The target was small ribosomal subunit protein uS19c, from the CS clade.

Target sequence: MPRSIWKGPYVAVNLLQDVVALARKHPEWWNKGRFQGQKAPEVINTYSRASVILPDFLSCRFGIHNGKSFVNIEVQEAMVGHRLGEFAPTKGTPQHKVKDAGTNKKKINPKTGKS

Starting minibinder sequence: MSKRTRRLLAYLIMAGGPSMYRRYRRFLDRMIERNAGNPDKRRFLIEYRRYIEEIYREYLAEQ

The predicted pose of the binder on its target:
């Protein structure tokens, strides 16, 4: 495969679809307000912790799932280039063979998110 | 990036027309300069700028 062709950063299709929907619903914000530092009028909830934060997402508000709930963030320039999951630390106990056997068990997230 | 994902990104970049694309490019250039002290982010932004330029050129060729 040619090494000179960069295929772009990973961004989940459904995440981009939600951003497109936001931009269509609020065109004055998308075309103007976000360049002036106005935060997004709506939060986009997502499970896509592996998606890279694009410069296009500046001032967007994301609810990032951490295994139990959605952690709201507003995208700032410092976050661009990082993955969404870096800003929503996972919640849960480590999964191991020693967890309780045979009794009822509190909610335990079976895994951490990927970094 | 999948072809569908590229089309969605093209929409975001191009929805405001050529003048908005040029404004976005200037915005991106300034972000690159503000991040001169962060080599990894600067490198990401430069590669991303080349990537969106390619998408824009593909869009123009299809018009």
């Amino acid at each position: 495969m040619p090494r000179s062709i960069w295929k772009g950063p990973y961004v989940a299709v459904n995440l981009l679809q939600d951003v497109v929907a936001l931009a269509r619903k609020h065109p004055e914000w998308w075309n103007k307000g976000r360049f002036q530092g106005q935060k997004a009028p709506e939060v986009i909830n997502t499970y896509s912790r592996a998606s890279v934060i694009l410069p296009d997402f500046l001032s967007c508000r994301f609810g990032i799932h951490n295994g139990k709930s959605f952690v709201n963030i507003e995208v700032q320039e410092a976050m661009v280039g990082h993955r969404l999951g870096e800003f929503a630390p996972t919640k849960g106990t480590p999964q191991h063979k020693v967890k309780d056997a045979g009794t009822n068990k509190k909610k335990i997230n079976p895994k951490t998110g990927k970094s | 990036m999948s072809k569908r994902t590229r089309r969605l990104l093209a929409y975001l970049i191009m929805a405001g027309g050529p003048s908005m694309y040029r404004r976005y490019r200037r915005f991106l250039d300034r972000m690159i300069e503000r991040n001169a002290g962060n080599p990894d982010k600067r490198r990401f932004l430069i590669e991303y700028r080349r990537y969106i330029e390619e998408i824009y050129r593909e869009y123009l060729a299809e018009q």

All structures and effects on binding described here were predicted by computation rather than measured.

## Design 1: Leu9Asn

The starting binder served as the first template, the best design so far, against which a new one was compared. Leu9Asn, in its first helix, lowered computed binding. Both leucine and asparagine only grazed target Leu16, Leu54 and Asp56, although binder Met1 lost its contact with target Pro9. A polar amide may have been less suited to lying near two leucines, but the local contacts gave little explanation.

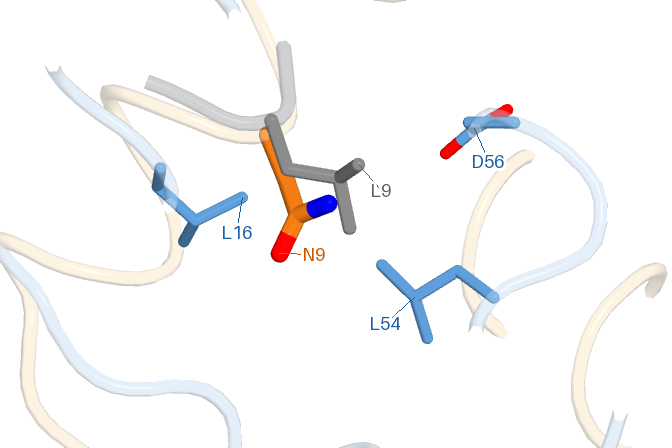
Leu9Asn is shown with the old side chain in gray, the new one in orange, and target Leu16, Leu54 and Asp56 in blue. These views use one predicted model apiece and draw its polar contacts as dashes; the text goes by what most predictions agree on, which may be fewer bonds.

## Design 2: Tyr24Met

With Tyr24Met, in the second helix, computed binding went up. The tyrosine had rested against target Phe35 and Asp56 and formed a hydrogen bond to the latter. Methionine gave up that bond but kept both neighbors and also reached target Pro55, so a flexible, nonpolar chain probably fitted this surface better.

Elsewhere, binder Gly16 gained a backbone hydrogen bond to target Asn31 and binder Met20 met target Trp30, while binder Asn35 lost its hydrogen bond to target Glu77. This design became the template.

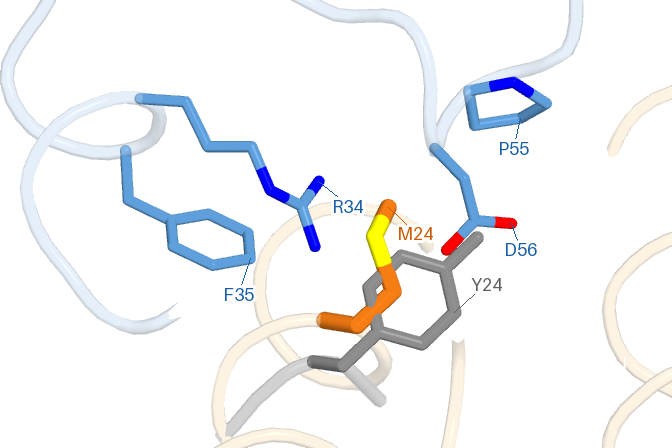
Tyr24Met is shown beside target Arg34, Phe35, Pro55 and Asp56.

## Design 3: Arg23His and Tyr48Phe

Arg23His in the second helix and Tyr48Phe in the third were expected to make a much weaker binder. Histidine stayed against target Phe35 but lost the arginine's hydrogen bond to the backbone of target Asn31. Phenylalanine, lacking the tyrosine hydroxyl, could not bond to target Asp56; it kept target Trp6 and Pro55 as neighbors but lost Pro9 and Leu54. Each mutation removed a hydrogen bond, so either could have contributed to the decline.

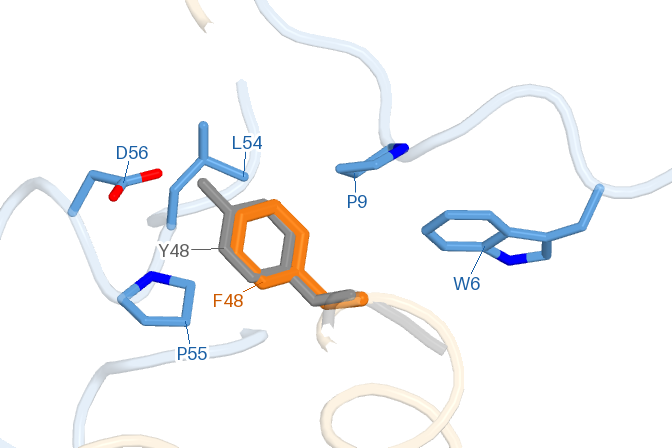
Tyr48Phe is shown with target Trp6, Pro9, Leu54, Pro55 and Asp56.

## Design 4: Leu12Phe and Arg50Glu

Pairing Leu12Phe in the first helix with Arg50Glu in the third sent computed binding sharply down. Binder Leu12 had nestled among target Val19, Val20 and Trp30. The larger ring also reached target Leu16, Asp56 and Phe57, but binder Leu8 parted from target Val20 and binder Gly16 lost its bond to target Asn31. Position 50 had no lasting target contact in either form, making crowding at position 12 the likelier cause.

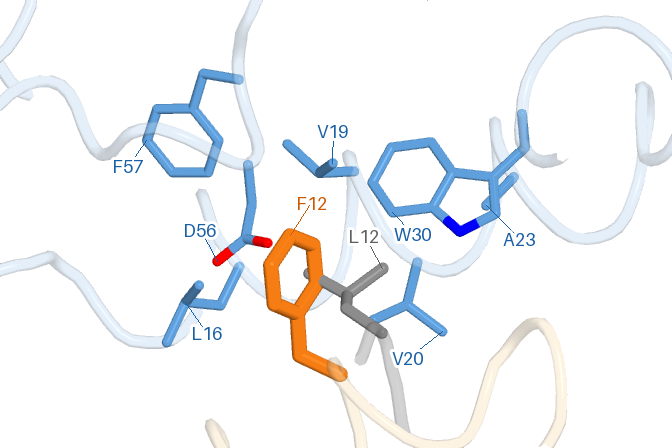
Leu12Phe is shown among target Leu16, Val19, Val20, Trp30, Asp56 and Phe57.

## Design 5: Arg34Tyr and Lys41Tyr

The design carrying Arg34Tyr in the second helix and Lys41Tyr in the third was expected to be a far weaker binder. Binder Arg34 had formed a salt bridge with target Glu77, whereas tyrosine found no stable partner. At position 41, hydrogen bonding shifted from the backbone of target Glu77 and Ala78 to that of Val80. Binder Arg30 took up a salt bridge with target Glu77, evidently without making up the loss, and binder Met24 separated from target Phe35 and Asp56.

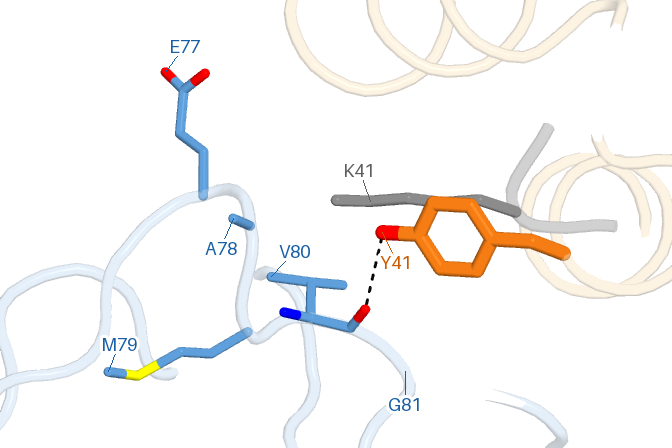
Lys41Tyr is shown near target Glu77, Ala78 and Val80.

## Design 6: Met1Trp

Met1Trp, at the binder's amino terminus, brought computed binding down. Methionine had lain against target Pro9 while its backbone bonded to that of target Lys7. Tryptophan still touched the proline but bonded to its backbone instead. The bulky indole may have disturbed a useful pairing of the two main chains.

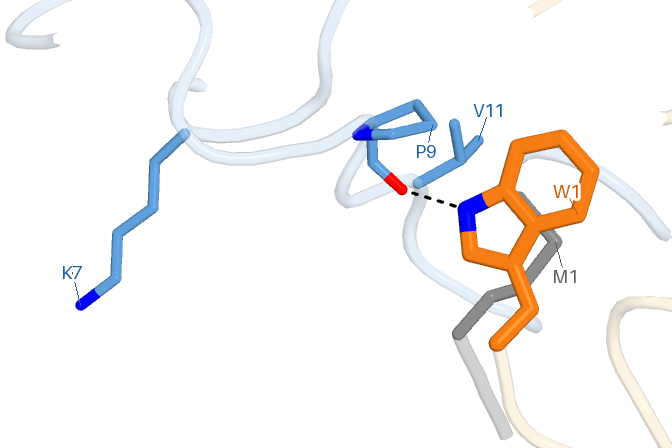
Met1Trp is shown with target Lys7, Pro9 and Val11.

## Design 7: Tyr51Leu

Tyr51Leu, in the third helix, was expected to give a stronger binder. Tyrosine had stretched across target Trp6, Lys7 and Gly8, with a hydrogen bond to the Lys7 backbone. Leucine touched only the tryptophan. A compact nonpolar group may have sat more comfortably against that ring, though the contacts alone did not explain the gain. The mutation joined Tyr24Met in the template.

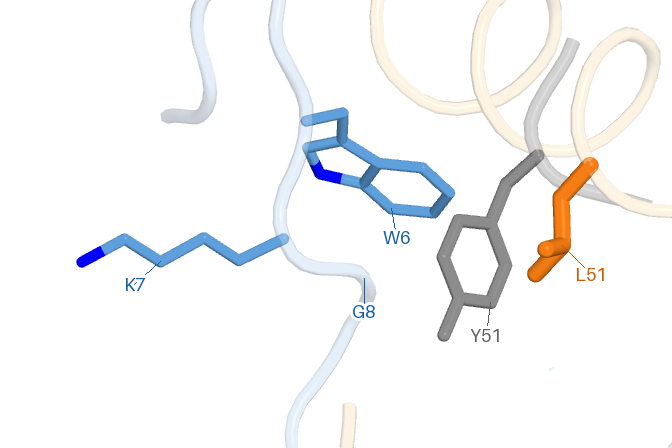
Tyr51Leu is shown alongside target Trp6, Lys7 and Gly8.

## Design 8: Glu47Met

One helical turn away, Glu47Met left computed binding essentially unchanged. Both side chains leaned on target Trp6, suggesting that this contact did not require a negative charge. Elsewhere, binder Met20 lost touch with target Phe35. The template kept its glutamate.

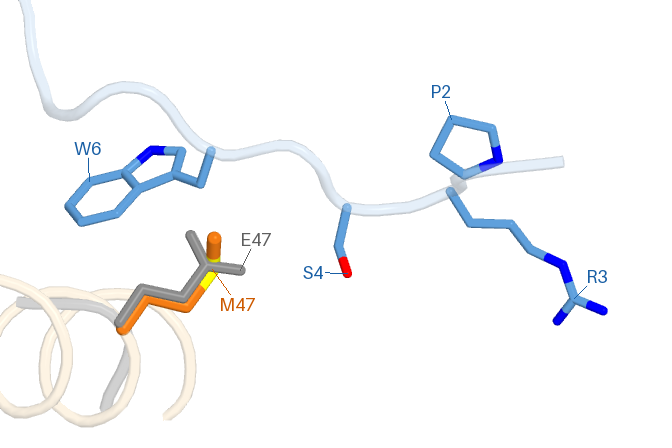
Glu47Met is shown with target Pro2, Arg3, Ser4 and Trp6.

## Design 9: Ala15Leu and Phe27Arg

When Ala15Leu in the first helix was combined with Phe27Arg in the second, computed binding rose. Alanine had only brushed target Trp30 and Asn31, while leucine settled against target Ala23, Arg24 and Trp30. Arginine preserved the phenylalanine's contacts with target Phe35 and Leu58 and added a hydrogen bond to the backbone of target Arg34, despite that residue's like charge. Its long hydrocarbon stem and polar tip allow arginine to play both roles.

Binder Leu8 lost contact with target Val20, and binder Gly16 its bond to target Asn31. Neither mutation could be credited alone, and both entered the template.

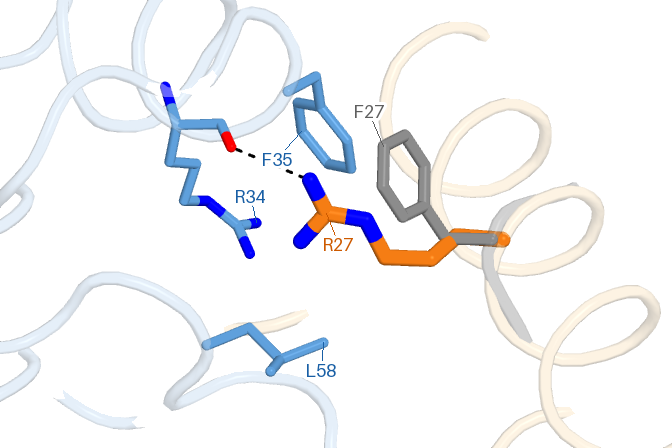
Phe27Arg is shown beside target Arg34, Phe35 and Leu58.

## Design 10: Leu12Gln

Leu12Gln caused a large fall in computed binding. Glutamine stayed against target Trp30 and formed a hydrogen bond to target Asp56, but the contacts with target Val19 and Val20 and the backbone hydrogen bond to Trp30 disappeared. Binder Met24 also drew away from target Pro55. The new polar bond apparently could not replace leucine's fit in this hydrophobic patch.

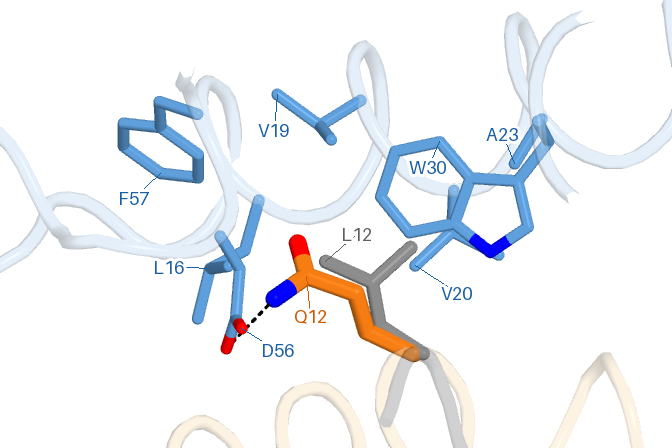
Leu12Gln is shown among target Val19, Val20, Trp30 and Asp56.

## Design 11: Lys41Asn

After Lys41Asn, computed binding stayed about level, and the template was retained. The shorter asparagine lost the hydrogen bonds to the backbone of target Glu77 and Ala78 and scarcely reached target Val80. Binder Phe44 also lost contact with target Pro55. The lysine's bonds thus seemed dispensable, implying that Design 5 had suffered from losing binder Arg34, from introducing the tyrosines, or both.

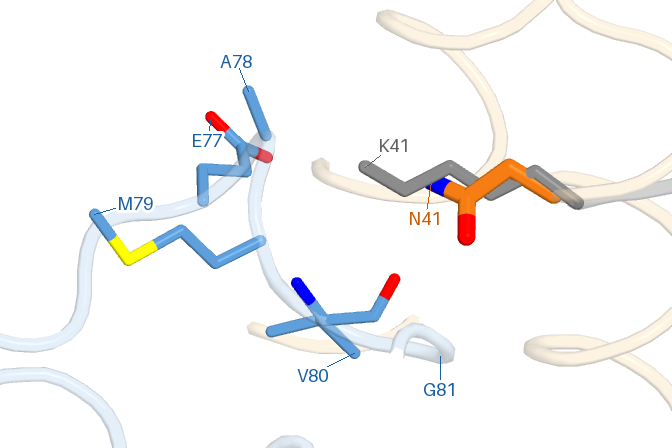
Lys41Asn is shown with the target segment from Glu77 to Gly81.

## Design 12: Met20Trp

Met20Trp, in the second helix, was expected to weaken binding greatly. Methionine had fitted against target Trp30, Asn31 and Phe35; tryptophan kept both aromatic neighbors but exchanged Asn31 for Asp56. Although binder Tyr48 gained contact with target Trp6, binder Arg27, Met31 and Phe44 lost their respective interactions with target Arg34, Leu58 and Pro55. These scattered changes suggested that the rigid ring had shifted how the binder sat.

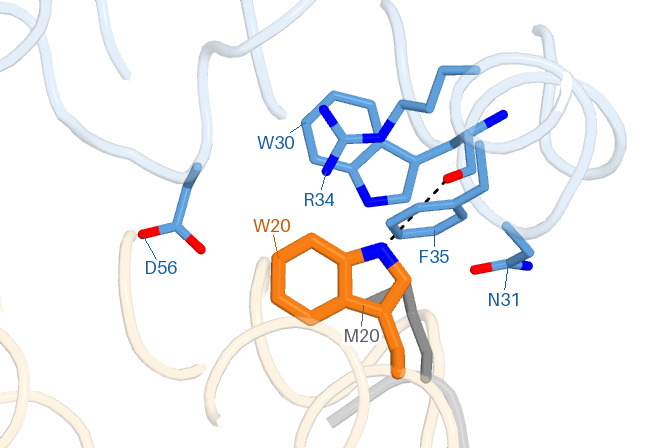
Met20Trp is shown with target Trp30, Asn31, Arg34, Phe35 and Asp56.

## Design 13: Leu9Glu and Arg27Gly

With Leu9Glu and Arg27Gly together, computed binding dropped steeply. Glutamate placed a negative charge near target Asp56, and glycine gave up the interactions with target Arg34, Phe35 and Leu58. Binder Tyr11 also lost target Val20, and binder Met24 lost target Pro55. Charge repulsion, lost packing and glycine's tendency to destabilize helices were all plausible causes that this pair could not separate.

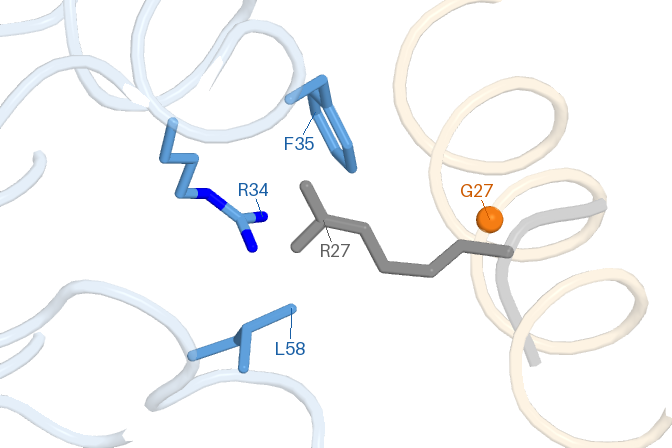
Arg27Gly is shown near target Arg34, Phe35 and Leu58.

## Design 14: Leu8Ile

Leu8Ile, in the first helix, made no appreciable difference to computed binding. Both isomers lay against target Leu16 and Gln17, so the site appeared tolerant of either branching pattern. Farther off, binder Lys41 lost contact with target Val80. Leucine remained in the template.

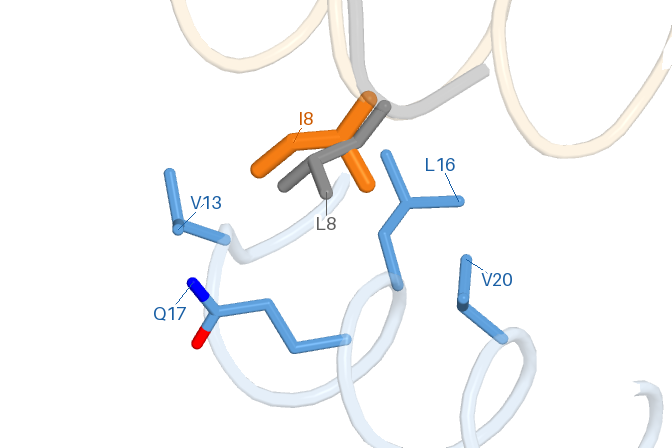
Leu8Ile is shown alongside target Val13, Leu16, Gln17 and Val20.

## Design 15: Leu15Ser

The Leu15Ser design was expected to bind about as well as the template and was not carried forward. Serine gave up the packing against target Ala23, Arg24 and Trp30, only skimming Trp30 and Asn31, while binder Leu8 regained target Val20. Since the leucine seemed to add little, the gain in Design 9 probably owed more to Phe27Arg, although that mutation was never tested alone.

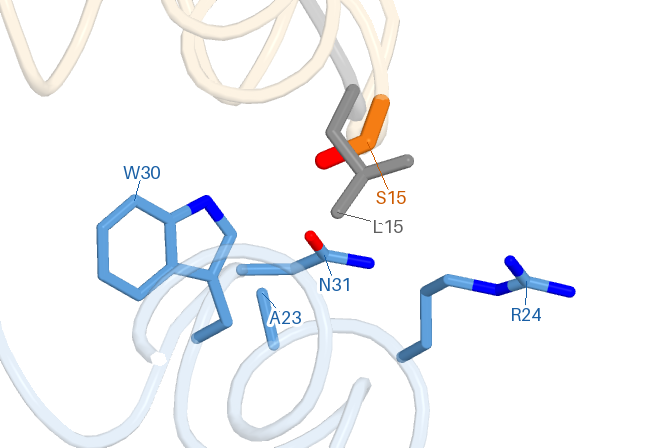
Leu15Ser is shown with target Ala23, Arg24, Trp30 and Asn31.

## Design 16: Leu12Phe

Leu12Phe, this time by itself, drove computed binding far down. As before, the ring added target Leu16, Asp56 and Phe57 to its neighbors, and the backbone hydrogen bond to target Trp30 was lost. Binder Met20 also parted from that tryptophan. The mutation was therefore harmful without Arg50Glu, probably because the ring was too large for the site.

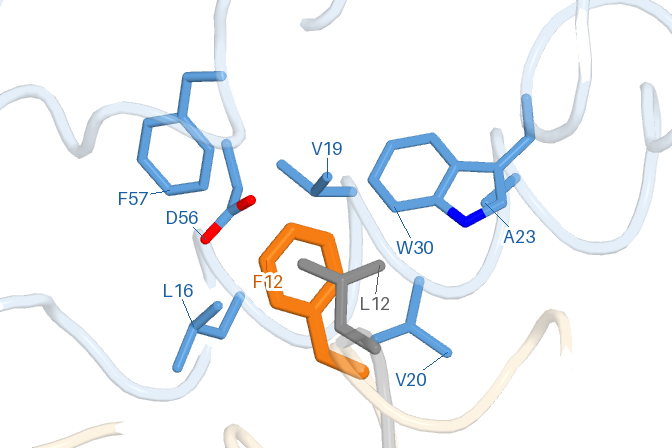
Leu12Phe is shown with target Leu16, Val19, Val20, Ala23, Trp30, Asp56 and Phe57.

## Design 17: Asn35His

With Asn35His, in the second helix, computed binding held steady. Histidine formed a hydrogen bond to target Glu77, which asparagine had hardly reached, but binder Met24 lost target Pro55 and binder Lys41 lost target Val80. These changes may have offset one another, and the template stood.

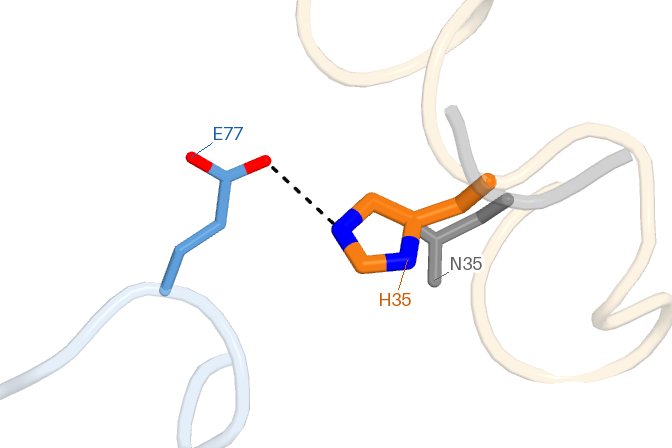
Asn35His is shown beside target Glu77.

## The resulting binder

The best design overall was Design 9, which carried Ala15Leu, Tyr24Met, Phe27Arg and Tyr51Leu. It was expected to be a much stronger binder than the starting sequence, and its interface was predicted with confidence.

Final sequence: MSKRTRRLLAYLIMLGGPSMYRRMRRRLDRMIERNAGNPDKRRFLIEYRRLIEEIYREYLAEQ

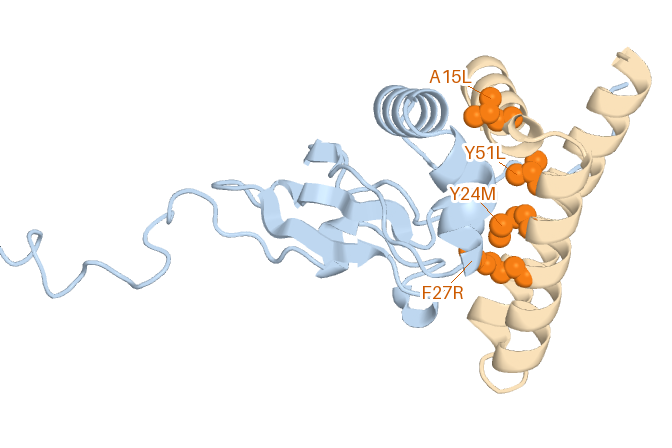
The whole complex is shown with the target in pale blue, the binder in pale orange, and the mutated side chains as orange spheres.

The predictions favored medium-sized nonpolar side chains on this target's hydrophobic surfaces: binder Leu12 against target Val19, Val20 and Trp30, binder Met20 and Met24 around target Phe35, and binder Leu51 on target Trp6. Binder Met31 and Phe44 covered the region around target Pro55 and Val80, but were never varied.

The favored design also combined packing with polar bonds, through binder Arg27 reaching the backbone of target Arg34 and binder Tyr48 reaching target Asp56. It kept binder Arg23 near target Asn31 and binder Arg34 paired with target Glu77, although evidence for all four positions came only from double mutations. Binder positions 8, 15, 35, 41 and 47 each tolerated a substitution.

The predictions argued against bulky rings at binder positions 1, 12 and 20, polar replacements for the leucines at 9 and 12, and probably glycine at 27. On the whole, they favored a good fit in size and polarity over simply adding contacts or hydrogen bonds.